# Fitting a nanobody to a cyanobacterial CARD protein

A lone tryptophan sits among leucines and charged residues on a helical face of the target, a CARD domain-containing protein from Cyanobacteriota. The binder is a 123-residue nanobody. All structures and binding outcomes here are computed predictions, not measurements.

Target sequence: MNASTLRQLWSLIEDTHTNILLEVNDAELIQQLLRRLENQKLISSEEMKVIRAYISSRLPLIRDLAMLRRGCT

Starting nanobody: EVQLVESGGGLVQPGGSLRLSCAASGFTIEDYHMSWVRQAPGKGLEWIGVIIPEGFAFYNPSLKSLVTISRDNSKNTLYLQMNSLRAEDTATYYCARIGYSIASLLNRRGGIWGQGTTVTVSS

This is the structural model for those sequences.
């Protein structure tokens, strides 16, 4: 996965409402982020698998940052 | 063993700039989520930001315009650049390796902490 795709993914996460980032379960959050990324660019099925694994491994960080954005700790 | 040593603190005038360093030993900083945290006198811990293995940095929204986190992997060193400093930025600044989460770090649970370096902003 290249740096441009990573930057686009994190921009998407920043644009996602904090209630979605905090309240939606892991599987649904991964799917919503993937669907939104697919709406922005063409992604191969092989690259999709890499991006899915990446989001899954970063979920604790994503939720930490969302809590800090909302002012909760 | 595993150690973090902050340096670069001192007295600075309002409006000034300062770069803090955090030298790591016993582990590779590129492999971890690394954070800066500060504590003003008589106050609680305030999270400044984090840099992740991929090299992206994320910041406390209230401090984002003030600070930049970077690292030099060849020197195994984390940096905090601070600009346009004000009296309220007077604090002890800590670097930390996150073990579990930022929230756990702010509750002093887990993670590896340095001893801190003191920044005083005063005319």
């Amino acid at each position: 996965m290249n740096a441009s795709t990573l930057r686009q993914l994190w921009s998407l996460i920043e644009d996602t409402h904090t209630n979605i980032l905090l309240e939606v379960n892991d599987a649904e959050l991964i799917q919503q982020l993937l669907r939104r990324l697919e709406n922005q660019k063409l992604i191969s099925s092989e690259e999709m698998k890499v991006i899915r694994a990446y989001i899954s491994s970063r979920l604790p960080l994503i939720r930490d940052l969302a809590m800090l954005r909302r002012g909760c700790t | 063993e595993v150690q973090l040593v902050e340096s670069g603190g001192g007295l600075v005038q309002p409006g000034g700039s300062l770069r803090l360093s955090c030298a790591a030993s016993g582990f590779t900083i590129e492999d971890y989520h690394m954070s800066w945290v500060r504590q003003a006198p008589g106050k609680g811990l305030e999270w400044i930001g984090v840099i992740i293995p991929e090299g992206f940095a994320f910041y406390n929204p209230s401090l984002k315009s003030l600070v930049t986190i970077s690292r030099d992997n060849s020197k195994n060193t984390l940096y905090l650049q601070m600009n346009s400093l004000r009296a309220e930025d007077t604090a002890t600044y800590y670097c930390a390796r996150i073990g579990y989460s930022i929230a756990s770090l702010l509750n002093r649970r887990g993670g590896i902490w340095g001893q801190g370096t003191t920044v005083t902003v005063s005319s």

Numbering is sequential along each chain, not by an antibody scheme. Each mutant is compared with the parent, the best design so far, and all substitutions are in the binder.

## CDR1 and CDR2 against the helices

Is H33D expected to raise or lower affinity? It is expected to raise it greatly. Binder His33 rests against target Leu61, whereas Asp33 forms a salt bridge with target Arg58, taking over from binder Glu54. Binder Glu54 and Phe58 also gain contacts with target Leu6 and Glu14, respectively. A well-placed negative charge probably drives the gain, and this mutant becomes the parent.

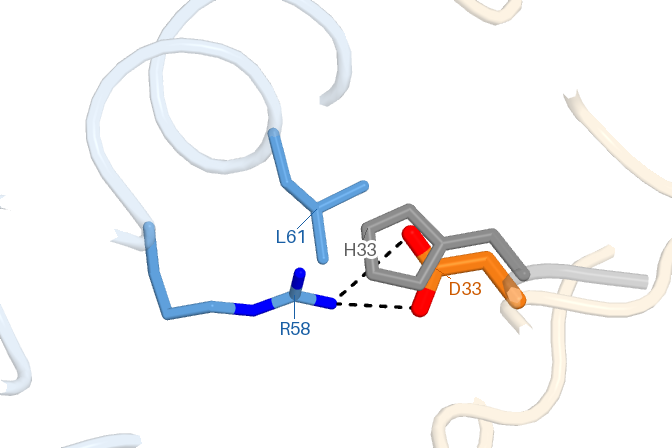
H33D beside target Arg58 and Leu61, with the old side chain gray, the new one orange and target residues blue. Throughout, dashed lines are the polar contacts of just the one model drawn; only those that persist from model to model count as bonds in the text.

Is it true that F58W and the parent bind about equally? No, the mutant is predicted to bind far worse. Binder Phe58 lies against target Trp10, Glu14 and Leu65. Tryptophan keeps these neighbours and adds target Ile13, so the larger ring may fit poorly despite touching more.

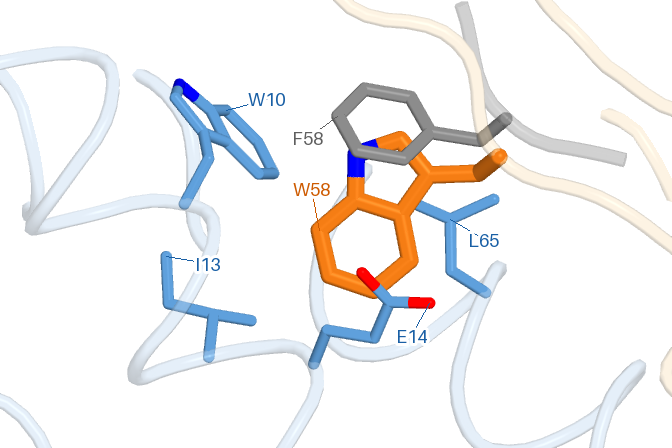
F58W with target Trp10, Ile13, Glu14 and Leu65.

Does F58R hurt predicted binding? Yes, severely. The arginine keeps target Leu65, hydrogen-bonds to the backbone of target Trp10 and, like binder Lys64, gains a salt bridge to target Glu14. These polar links apparently cannot replace the lost packing against Trp10.

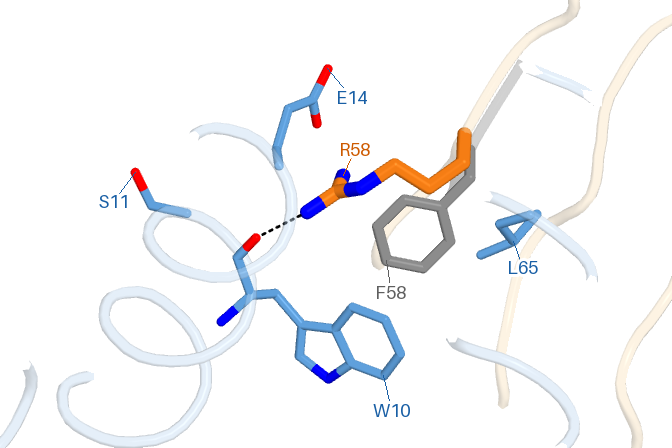
F58R with target Trp10, Glu14 and Leu65.

Is E54W+F56W+I102W likely to harm binding? Yes, the predicted harm is large. In the parent, binder Glu54 touches target Leu6 and Tyr54, binder Phe56 covers target Leu6, Arg7 and Trp10, and binder Ile102 meets target Asp64 and Leu68. The mutant cannot be placed reliably, so crowding by the tryptophans is only a guess.

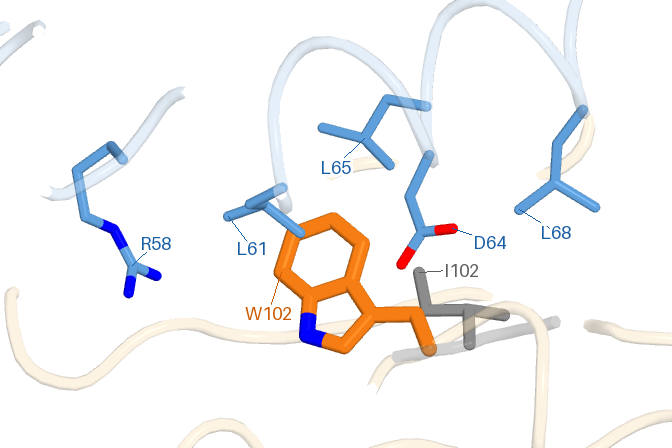
I102W, with the mutant laid onto the parent's pose, near target Leu61, Asp64 and Leu68.

Would D33R+F56L+F58V bind more weakly than the parent, or more strongly? Much more weakly, by prediction. Binder Arg33 gives up target Arg58 for Asp64 and Leu61. Binder Leu56 keeps the old ring's partners, while Val58 loses target Glu14. New salt bridges elsewhere do not rescue the mutant, and the reversed charge, the missing rings or both could be responsible.

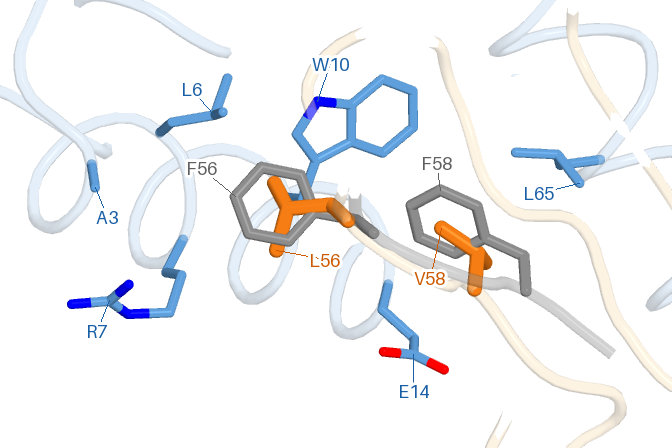
F56L and F58V with target Leu6, Arg7, Trp10, Glu14 and Leu65.

Is D33P expected to enhance or reduce affinity? It is expected to reduce it. Proline makes no lasting target contact, and the bridge from binder Asp33 to target Arg58 disappears. Binder Glu54 pairs with that arginine instead, seemingly an incomplete replacement.

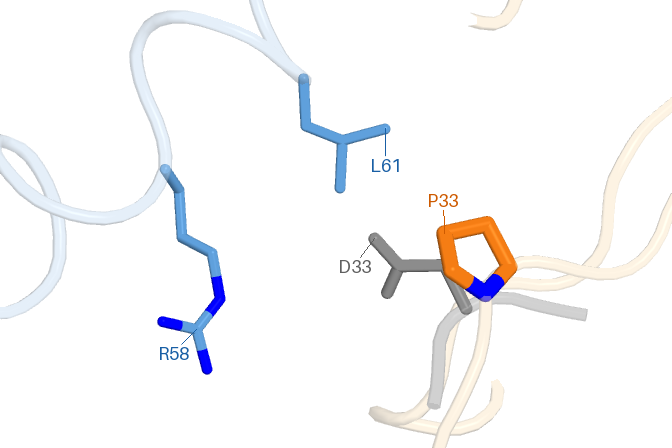
D33P with target Arg58 and Leu61.

## CDR3 and the neighbouring loops

Do A103L and the parent bind about equally? No, the mutant is predicted to bind better. Binder Ala103 only grazes target Asp64, but leucine settles against Asp64, Met67 and Leu68, and binder Ile102 gains target Leu61. The longer side chain probably buries more nonpolar surface. A103L joins H33D in the parent.

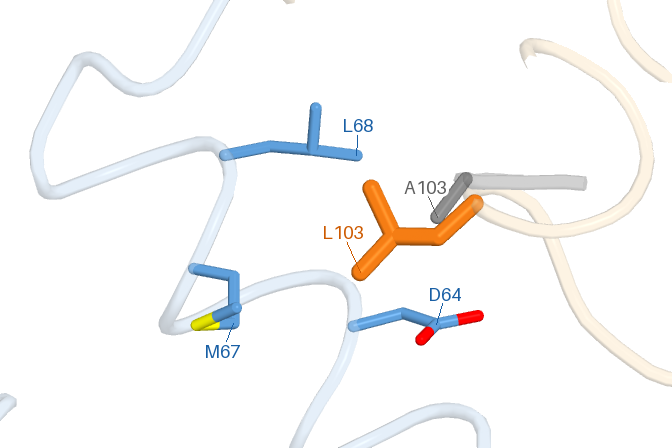
A103L with target Asp64, Met67 and Leu68.

Does E54Y hurt binding? Yes, predicted binding falls. In this parent, binder Glu54 contacts target Leu6 and Tyr54 and hydrogen-bonds to the latter. The new ring keeps only Leu6, suggesting that the link to the target's tyrosine matters.

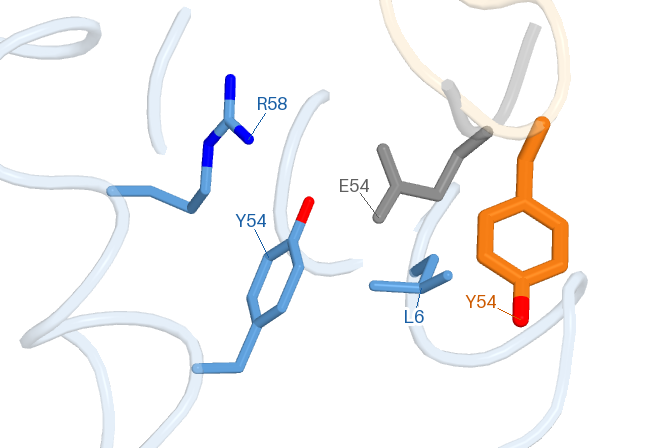
E54Y with target Leu6, Tyr54 and Arg58.

Is F58D+S101I+I102F likely to be harmful? Yes, predicted binding drops sharply. The substitutions replace binder Phe58 beside target Trp10, binder Ser101 near target Asp64, and binder Ile102, which lies on target Leu61, Asp64 and Leu68. No trustworthy arrangement of the complex emerges, so contacts cannot apportion the loss.

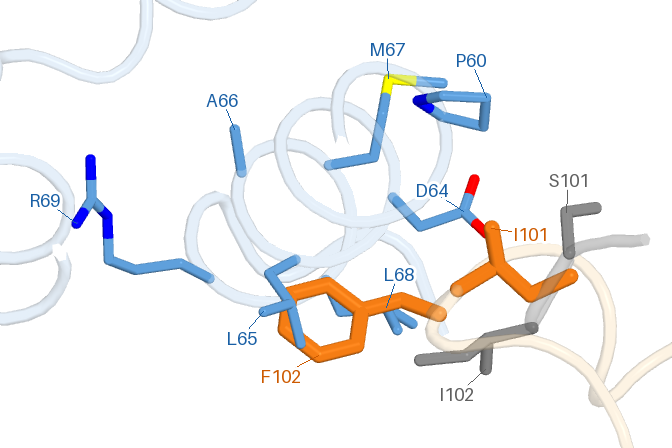
I102F and S101I, with the mutant laid onto the parent's pose, near target Asp64, Leu65 and Leu68.

Would S101D bind more weakly or more strongly than the parent? More weakly, as modelled. Binder Ser101 just brushes target Asp64. Aspartate presses a second negative charge against that residue, and repulsion is the likely cost.

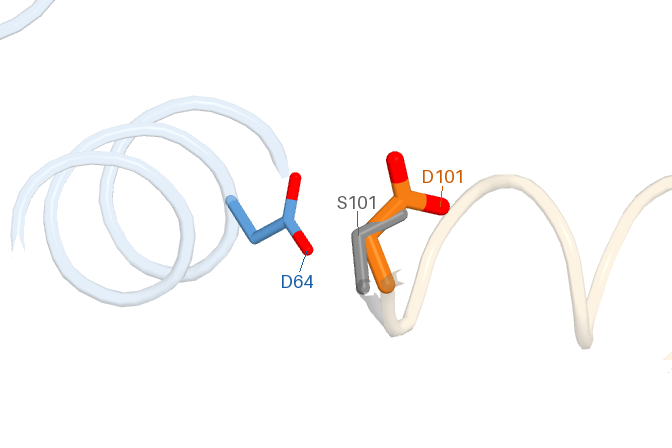
S101D beside target Asp64.

## The contact patch and its surroundings

Is E30S expected to raise or lower affinity? It is expected to do neither. Binder position 30, in CDR1, makes no persistent target contact as glutamate or serine. The parent stays unchanged.

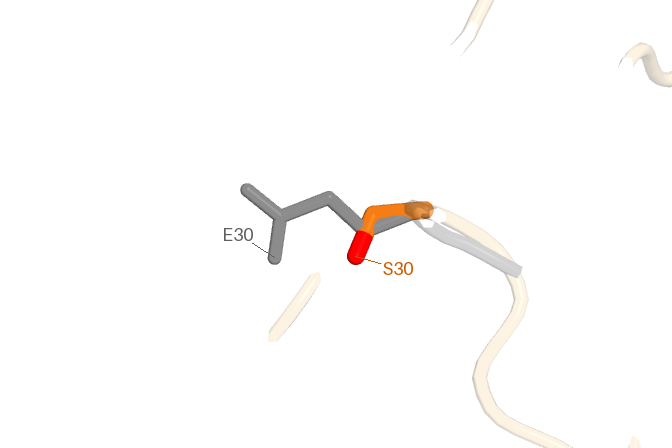
E30S, with no target residue close enough to draw.

Is it true that E54V binds about as well as the parent? No, it is predicted to bind worse. Valine still touches target Leu6, but its side chain cannot hydrogen-bond, and contact with target Tyr54 is lost. Binder Phe56 also loses its contact with Leu6.

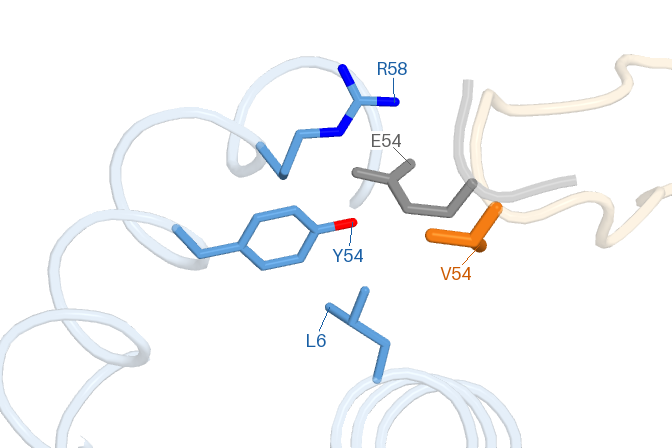
E54V with target Leu6, Tyr54 and Arg58.

Does D33G+F58H+S101N hurt binding? Yes, the computed loss is large. Binder Gly33 forfeits the salt bridge to target Arg58. Binder His58 keeps target Trp10 and Leu65 and hydrogen-bonds to Glu14, while binder Asn101, like serine, scarcely meets target Asp64. The lost bridge and the more polar ring are plausible causes, though neither is isolated here.

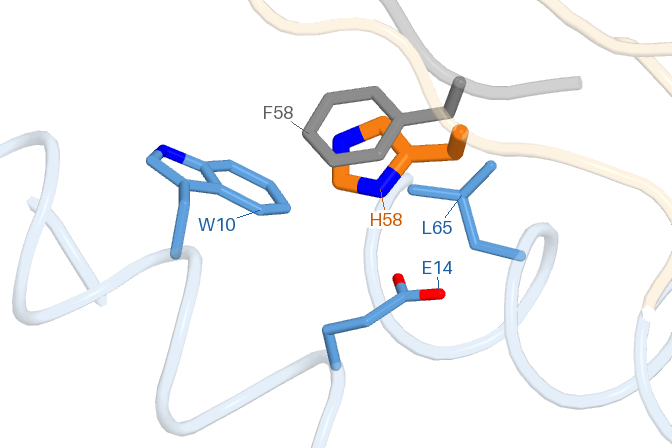
F58H with target Trp10, Glu14 and Leu65.

Is R109K likely to harm binding? No, it is predicted to be neutral. This binder CDR3 position keeps its positive charge, and neither side chain steadily engages the target. The parent retains arginine.

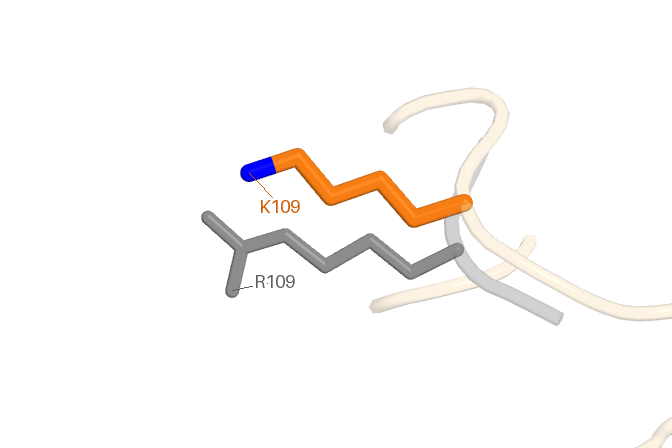
R109K, with no target residue near enough to show.

Would F58Y weaken or strengthen binding? It is predicted to weaken it greatly. Tyrosine adds only a hydroxyl to binder Phe58, keeping target Trp10 and Leu65 but losing Glu14. That modest change hardly explains so large an effect. Together with F58W and F58R, it suggests a site selective for both size and nonpolar character.

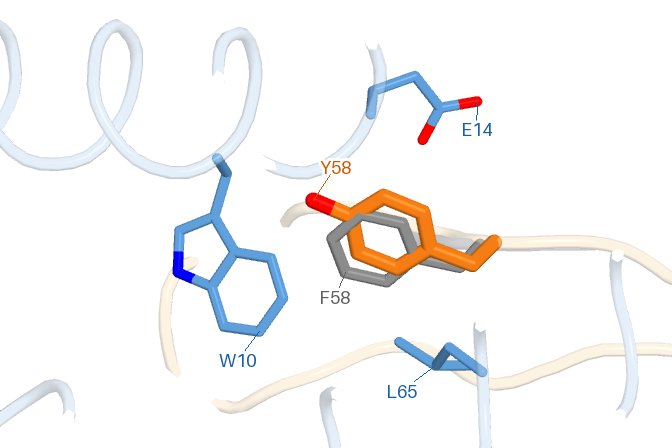
F58Y with target Trp10, Glu14 and Leu65.

Is E54K expected to enhance or reduce affinity? A reduction is expected. Lysine keeps target Leu6 but loses target Tyr54. Uncharged tyrosine and valine do the same at this binder position, so the missing hydrogen bond and packing are a likelier common cause than positive charge.

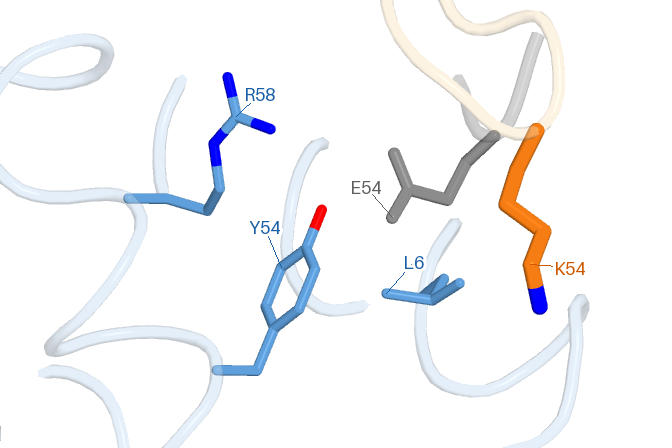
E54K with target Leu6, Tyr54 and Arg58.

Do P53T+G99D+S104L and the parent bind about equally? No, the mutant is predicted to bind better. Binder Pro53 hardly reaches target Arg58, whereas Thr53 hydrogen-bonds to it, and binder Glu54 adds a salt bridge there. Contact with target Leu61 passes from binder Ile102 to Ile52. Binder positions 99 and 104 have no stable target contact before or after. The richer network around Arg58 may explain the gain, but no substitution is tested alone, and all three are carried forward.

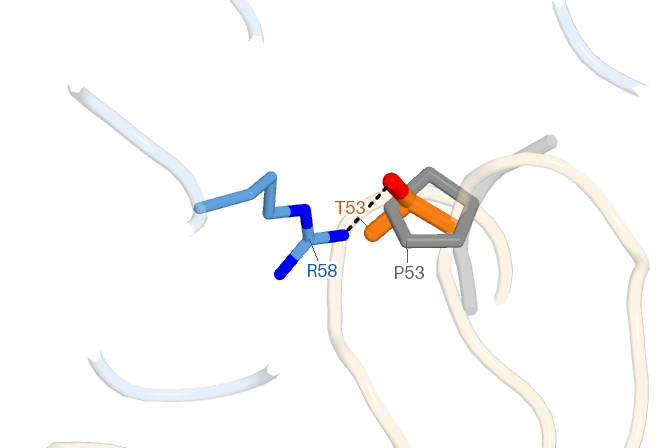
P53T beside target Arg58.

## The whole interface

The best design is H33D+P53T+G99D+A103L+S104L. It has a confidently modelled interface and is predicted to bind far better than the starting nanobody.

Final sequence: EVQLVESGGGLVQPGGSLRLSCAASGFTIEDYDMSWVRQAPGKGLEWIGVIITEGFAFYNPSLKSLVTISRDNSKNTLYLQMNSLRAEDTATYYCARIDYSILLLLNRRGGIWGQGTTVTVSS

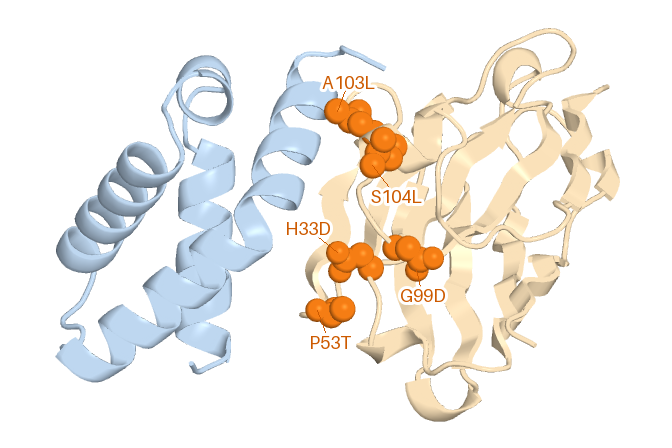
The final complex, with the target pale blue, the binder pale orange and side chains that differ from the start as orange spheres.

The predictions favor acidic and hydrogen-bonding partners around target Arg58. Binder Asp33 has the clearest support, with Thr53 a possible helper, and binder Glu54 is favored as a link to target Tyr54.

Around target Trp10 and the leucines, they favor nonpolar side chains of fitting size. Binder Phe58 outperforms every replacement tried, and binder Leu103 extends the packing to target Met67 and Leu68. Binder Trp47, Ile52, Phe56 and Ile102 fill out this surface, with the Ile102 backbone hydrogen-bonded to target Asp64, although none of these four is tested alone.

The predictions argue against removing the acids at binder positions 33 and 54, adding bulk or polarity at 58, placing a negative charge at 101 beside target Asp64, or enlarging several contact residues at once. Extra contacts alone do not guarantee better predicted binding.